Mutating a helical minibinder against a DUF2116 family Zn-ribbon protein

The starting design was a 67-residue minibinder, modelled with its fourth helix lying across the strands of its target, a DUF2116 family Zn-ribbon domain-containing protein.

Starting design: QSLMMRLLRRFLAAARRGDRDLAARTAREGIDNGFSDELIAAINRNLRGDQYEEFWHLAYDVYAASQ

Target: MERLCLDCGSPIRGRADKKYCDDSCRSNYNNRLNTEDNLVIKRVNNILKKNRAILATLNPNGKTKVSGKKLVSAGFKFEFHTSSYETQNGNTYTFCYEYGYLALNEDSYLLVKREESLG

Modelled complex:
């Protein structure tokens, strides 16, 4: 059984280390691999961007109390964030970039906004 | 004005010394008097680095407890 091109599946001949019919097949295969890797990154980035936009819309003034139902209705995905901070009082602040939240009780959240440091 | 400015100065001085107890009591007094927005603004404007991180969260913890 001859070796098959990694891109098109056609038989190839030549050196034992030859993996592609030609430069076109090599480029096409590598472009597909790069596209597949970027899809995961794009998916997560899009979720984070949407989460940030939801928090920003609900919290125009930097301090806003909302229900968990309101976050869920807006499409907020609690599993996706960029950072968190746990205080000595046991409160956990979770951020999608500069916008964040902490749980006040079972179904109520305080939305917060960090300012970017200039120093 | 005078009360607000005194509370903000006291909070910032406590934060710069690392006096968490005074900072928390001062934040509670300021929040109870309706100065929560001014307190957060003073923190954002005047604290940096680890002091900002610690006392920004301390102030929000005090605010959250009043909600």
């Amino acid at each position: 059984m001859e070796r098959l091109c990694l891109d098109c599946g056609s038989p190839i001949r030549g050196r034992a280390d030859k993996k592609y019919c030609d430069d076109s097949c090599r480029s096409n295969y590598n472009n597909r691999l790069n596209t597949e890797d970027n899809l995961v990154i794009k998916r997560v980035n899009n979720i984070l961007k949407k989460n940030r936009a939801i928090l920003a819309t609900l919290n125009p003034n930097g301090k806003t109390k909302v229900s968990g139902k309101k976050l869920v209705s807006a499409g907020f995905k609690f599993e996706f964030h960029t950072s968190s901070y746990e205080t000595q009082n046991g409160n956990t602040y979770t951020f999608c970039y500069e916008y964040g939240y902490l749980a006040l009780n079972e179904d109520s959240y305080l939305l917060v906004k960090r300012e970017e440091s200039l120093g | 004005q005078s009360l607000m400015m005194r509370l903000l100065r006291r909070f910032l001085a406590a934060a710069r010394r690392g006096d968490r107890d005074l900072a928390a009591r001062t934040a509670r007094e300021g929040i109870d008097n309706g100065f929560s927005d001014e307190l957060i603004a003073a923190i954002n404007r005047n604290l940096r680095g680890d002091q900002y991180e610690e006392f920004w969260h301390l102030a929000y913890d005090v605010y959250a407890a009043s909600q």

Along helix 4, W56, H57, Y60 and Y63 covered a surface that included target Y85, Y93, F95, L110 and V112. Binder D61 met a polar cluster beside it, and binder E53 paired with target R114. From helix 3, S36 and D37 reached target K63.

Nothing was measured in a laboratory: every structure was predicted, and every effect was judged by computation. Each round mutated the working design, meaning the best one so far.

1. D61V made the modelled interaction far weaker. The aspartate had hydrogen-bonded to target T87, N89, N91 and Y93, and with valine the binder could no longer be placed reliably. A valine side chain cannot form hydrogen bonds, so it probably left this polar cluster unsatisfied.

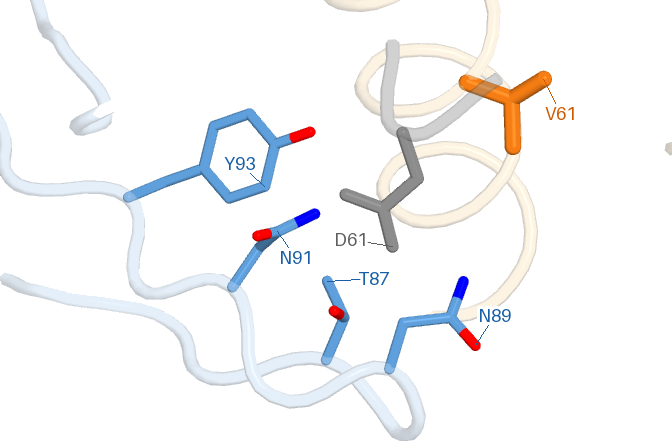
D61V laid onto the earlier pose, with the old side chain gray, the new one orange, and target T87, N89, N91 and Y93 blue. Only one of the repeated predictions is pictured each time, with dashes for its possible hydrogen bonds; only those that persist from model to model count as bonds in the text.

2. H57F outperformed the starting design in silico and was carried forward. Histidine had rested against target Y85, T87 and Y93; phenylalanine kept these neighbors and also reached F95. A nonpolar ring plausibly suited this aromatic patch better. Elsewhere, binder R20 came against target Q88, while binder W56 lost contact with target Y93.

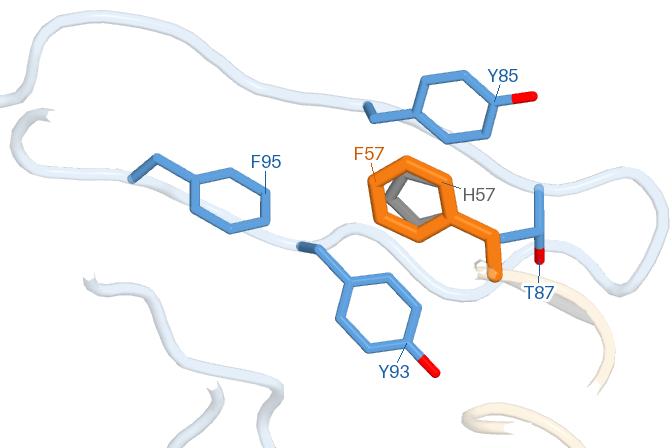
H57F with target Y85, T87, Y93 and F95.

3. E29R, in helix 2, left predicted binding about the same and was not kept. Neither side chain made a lasting contact with the target, which may be why even a charge reversal mattered so little.

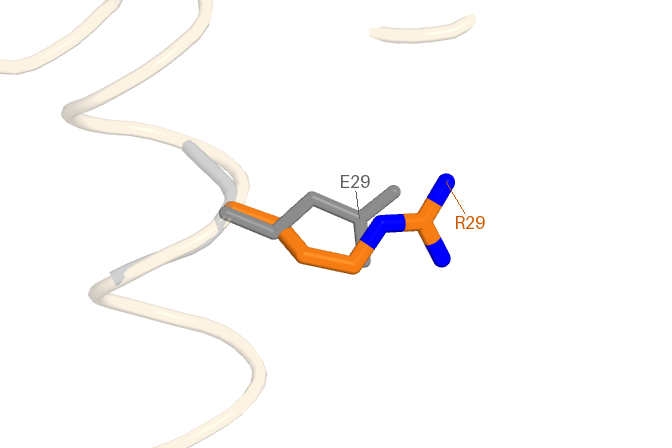
E29R, with no target residue near enough to draw.

4. R20L and Y63E together were predicted to weaken binding greatly. Leucine gave up the hydrogen bond and packing that arginine had offered target Q88 from helix 2. Glutamate formed a salt bridge with target K63 but lost the tyrosine's contact with target L110. The new charge pair apparently could not cover these losses, though neither mutation was tested alone.

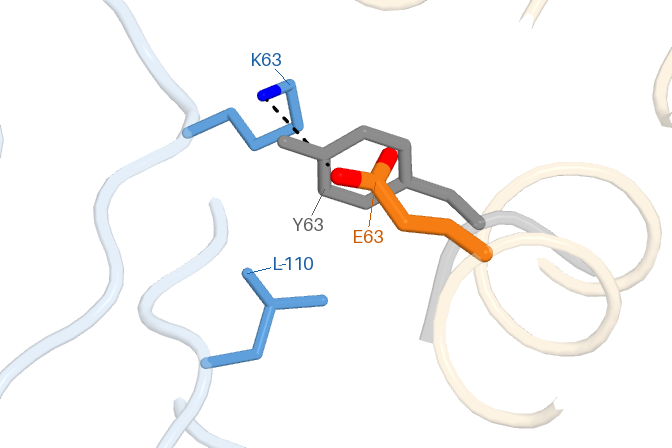
Binder mutation Y63E with target K63 and L110.

5. With Q51R and E53A, the modelled interaction got stronger, and both joined H57F in the working design. Loop position 51 had no stable target contact before or after. Alanine at 53 still touched target Y85 but gave up the salt bridge to R114. Meanwhile binder I40 gained packing against target K63, and binder E54 a hydrogen bond to target Q88, while binder W56 and Y60 lost some packing. The interface may have resettled, but the gain could not be assigned to either mutation.

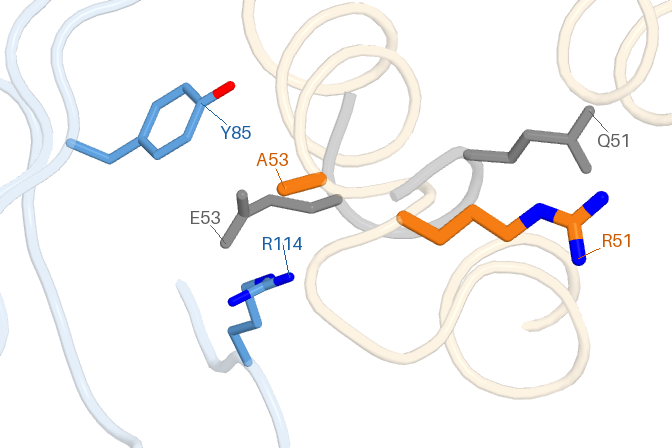
E53A and Q51R with target Y85 and R114.

6. The pair R20H and F57E underperformed by a wide margin in silico. No dependable pose remained, where R20 had bonded to target Q88 and F57 had lain against target Y85, T87, Y93, F95 and R114. Burying a carboxylate among aromatic rings is costly and was a likely cause, although losing the arginine may have contributed.

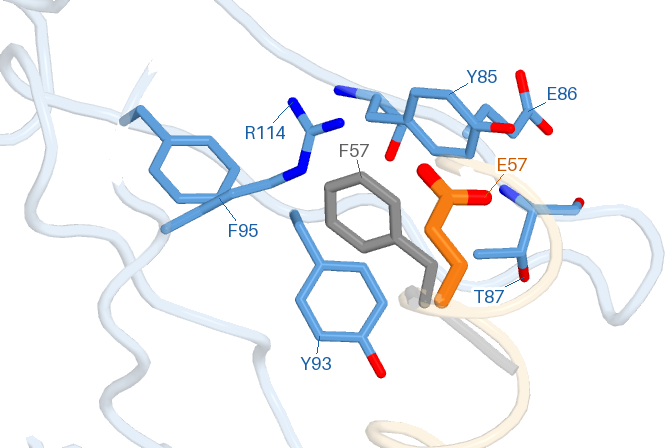
F57E laid onto the earlier pose, with target Y85, E86, T87, Y93, F95 and R114.

7. I40V made no appreciable difference to the modelled interaction, and isoleucine stayed. Both residues reached from helix 3 to target K63, suggesting that this contact could spare a carbon.

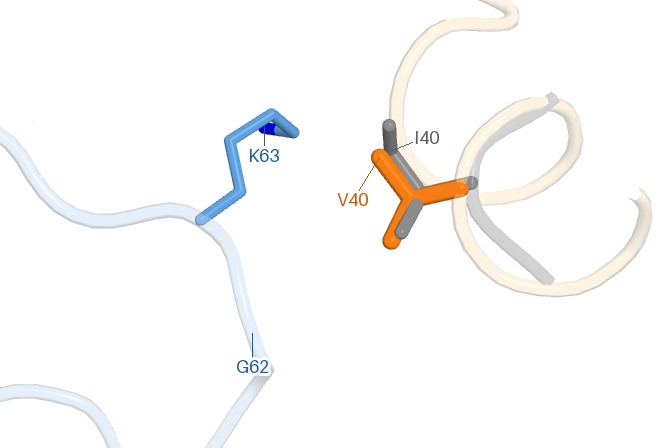
I40V with target G62 and K63.

8. Y60M was predicted to weaken binding sharply. Tyrosine had hydrogen-bonded to the backbone of target G62 while lying against Y93 and V112. Methionine kept that packing and added target L110, but lost the bond. A flexible chain seemed a poor substitute for a rigid ring with a polar tip.

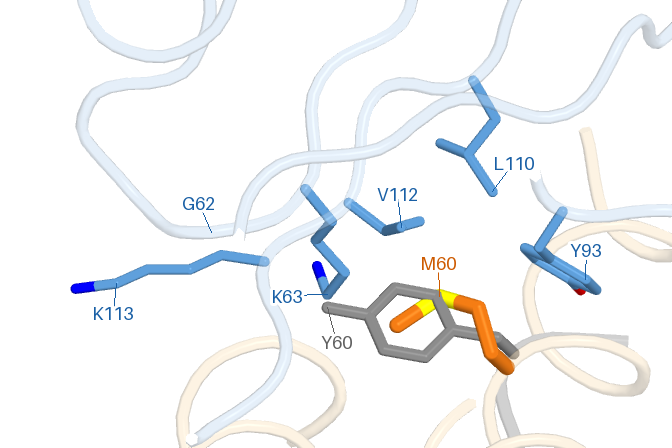
Y60M with target G62, Y93, L110 and V112.

9. After D37N and D61Y, the modelled interaction was much weaker. The binder's placement became uncertain, so no new contacts could be read. Asparagine removed the charge that had paired with target K63, and tyrosine was probably too bulky for the polar cluster around target N89 and N91. Either could have done the damage.

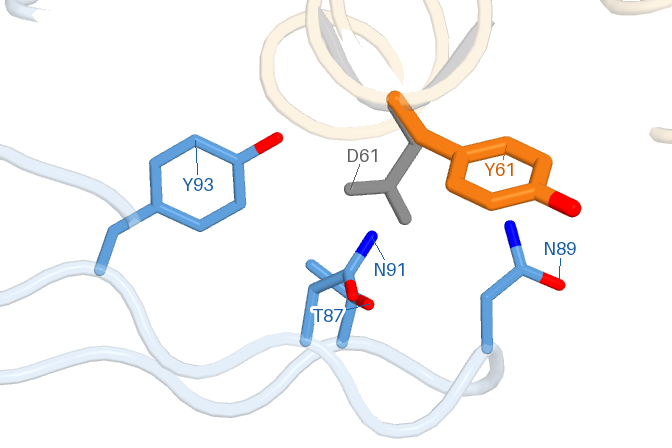
D61Y laid onto the earlier pose, with target T87, N89, N91 and Y93.

10. Y60F underperformed the working design in silico, though less severely than Y60M. The ring still lay against target Y93 and V112, and a backbone hydrogen bond to Y93 appeared, but the bond to target G62 was gone. Since only the hydroxyl had been removed, that group appeared useful in itself.

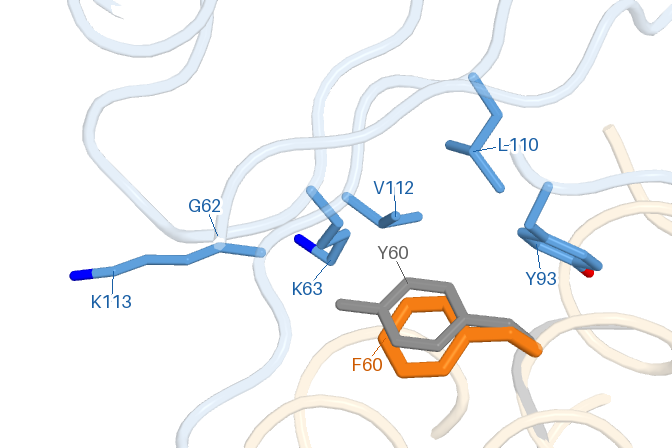
Y60F with target G62, Y93 and V112.

11. D37E greatly weakened the modelled interaction. Glutamate formed a salt bridge with target K63 just as aspartate had, so the contacts did not explain the result. The longer side chain may have fitted less well; keeping the charge was not enough.

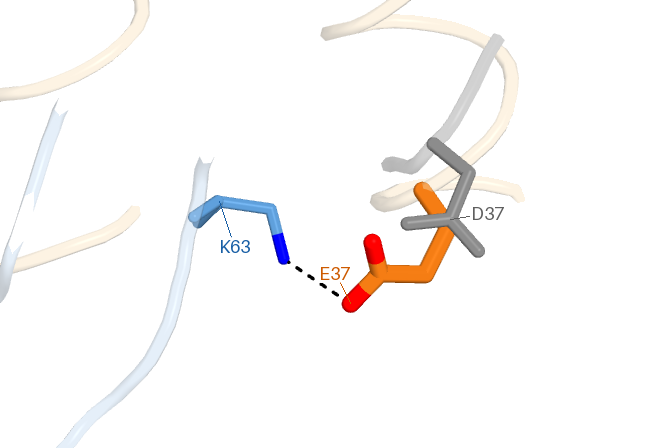
D37E with target K63.

12. N44D combined with Y60V was predicted to weaken binding. Binder N44 had only grazed target K113, whereas aspartate touched target R114 and E115 and bonded to the E115 backbone. Valine retained target Y93 but lost G62 and V112. The aspartate's new contacts may have softened that loss, but the two effects were not separated.

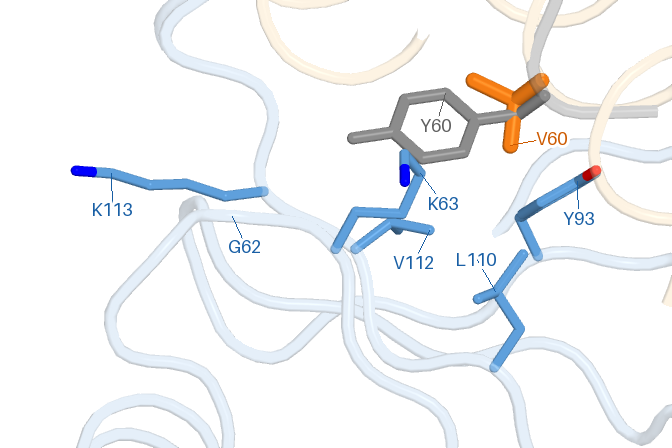
Y60V with target G62, Y93 and V112.

13. E54F with A64L underperformed heavily in silico. The variant had no trustworthy pose. Phenylalanine could not replace the hydrogen bond from binder E54 to target Q88, and leucine added bulk where alanine had just brushed target L102, L104 and L110. Lost bonding, crowding or both could have been responsible.

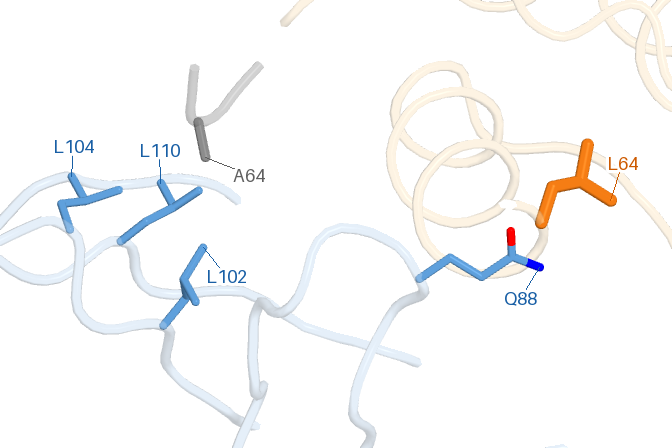
A64L laid onto the earlier pose, with target Q88, L102, L104 and L110.

14. D37S and E54A left the modelled interaction far weaker. Together they removed the carboxylates that had engaged target K63 and Q88, and the binder found no well-defined position. These polar contacts may have helped to orient it, though their separate shares were unknown.

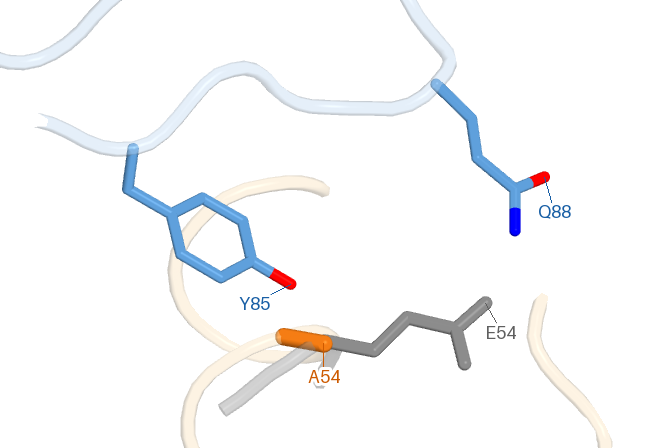
E54A laid onto the earlier pose, with target Y85 and Q88.

15. Pairing I40A with Y60M brought a large predicted weakening of binding. Alanine scarcely reached target K63, which also lost its hydrogen bond from binder S36. Methionine touched target K63, Y93 and V112 but again lacked the bond to G62. Because Y60M alone had already been very costly, this round said little about I40A.

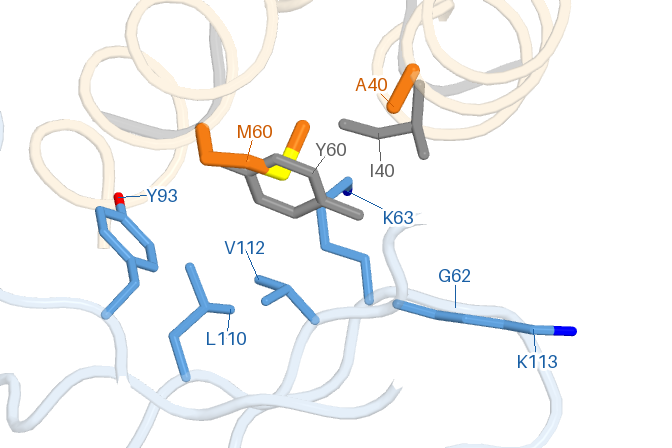
Y60M and I40A with target G62, K63, Y93 and V112.

16. The variant carrying G30A and A53P fell far short of the working design in silico. Position 30 still had no regular target contact, and proline touched target Y85 as alanine had, so the contacts offered no explanation. Proline may have distorted helix 4, or the added methyl at 30 may have strained the binder's fold.

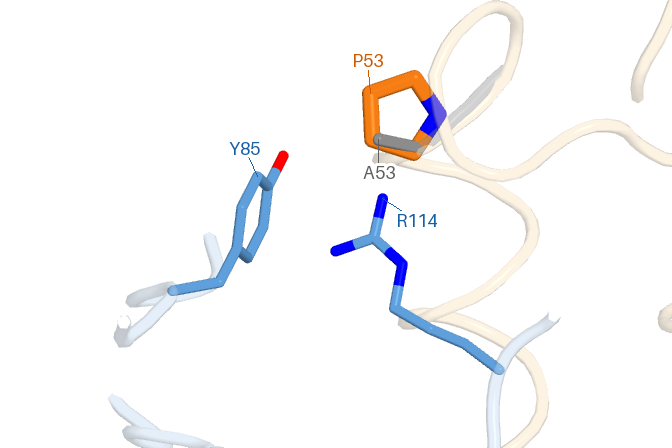
A53P with target Y85 and R114.

17. S36A made the modelled interaction weaker. Alanine touched target K63 but could not reproduce the serine's hydrogen bond to it. Other contacts shifted too: binder E54 lost its bond to target Q88, while binder W56 regained target F95. The hydroxyl probably helped to hold the lysine in place.

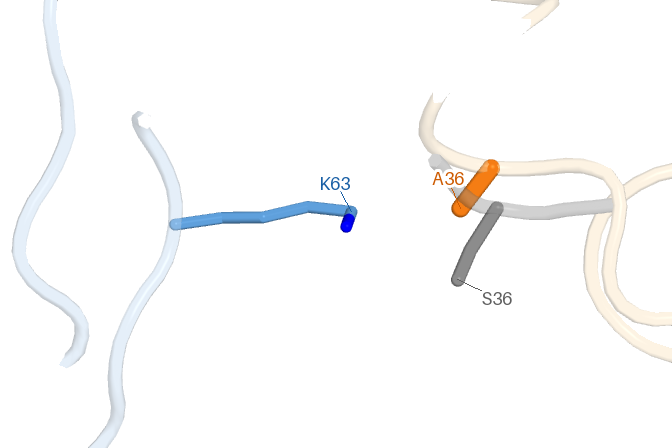
S36A with target K63.

18. A64V was predicted to weaken binding severely. Valine pressed against target L102 and L104, which alanine had only skimmed, while binder S36 lost its bond to target K63. The extra bulk may have shifted the binder, and valine also favors helices less than alanine does. Added hydrophobic contact was no guarantee of improvement.

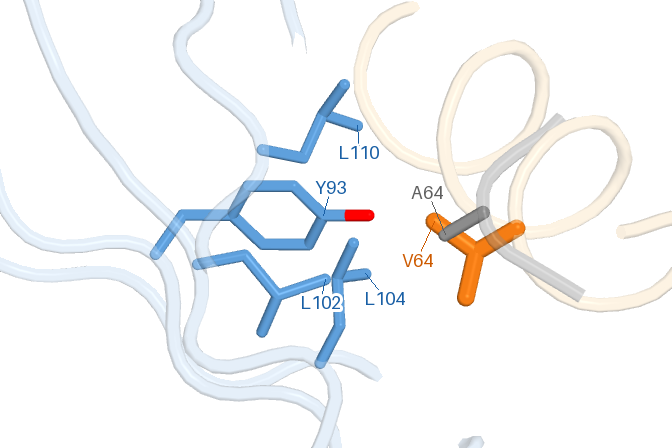
A64V with target Y93, L102, L104 and L110.

19. A53M strongly underperformed in silico. Methionine touched target Y85 as alanine had, and binder Y60 gained contacts, but binder F57 lost target R114 and binder S36 lost its bond to target K63. A long side chain here possibly disturbed the seating of the helix, which would also fit round 5.

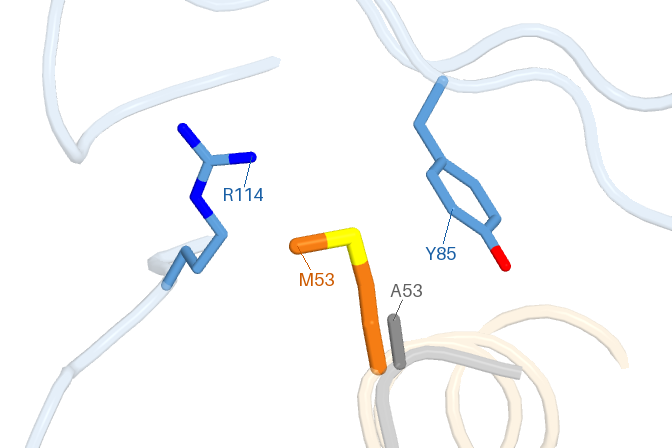
A53M with target Y85 and R114.

The best design overall was the working design from round 5. It carried Q51R, E53A and H57F, and far outperformed the start in silico, with a confidently predicted interface.

Final design: QSLMMRLLRRFLAAARRGDRDLAARTAREGIDNGFSDELIAAINRNLRGDRYAEFWFLAYDVYAASQ

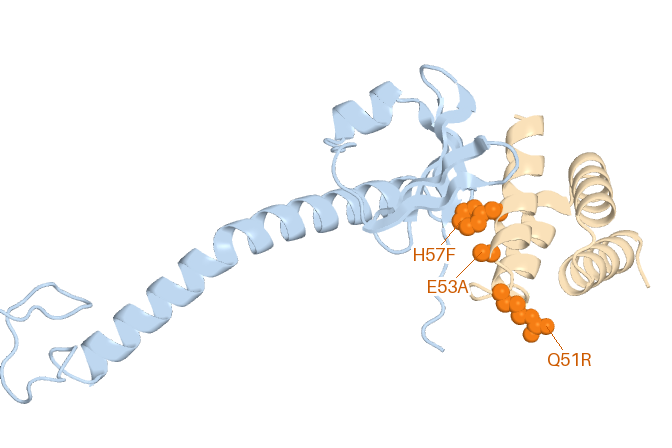
The final complex, with the target pale blue, the binder pale orange, and the side chains changed by Q51R, E53A and H57F as orange spheres.

Against this target, the predictions favored a helix laid across the strands with three main anchors. These were phenylalanine at 57 for the aromatic patch of target Y85, Y93 and F95; tyrosine at 60 to cover target Y93 and V112 while bonding to G62; and aspartate at 61 for target T87, N89, N91 and Y93. Target K63 was best served by binder serine at 36, aspartate at 37, and isoleucine or valine at 40. Binder R20 and E54 near target Q88, and binder Y63 over target L110, also seemed worth keeping, although each was changed only in a pair.

The predictions also favored keeping binder positions 53 and 64 as small as alanine. The changes to avoid were added bulk at those sites, loss of the hydroxyl at 36 or 60, valine or a bulky ring at 61, a longer acid at 37 and, probably, a negative charge at 57.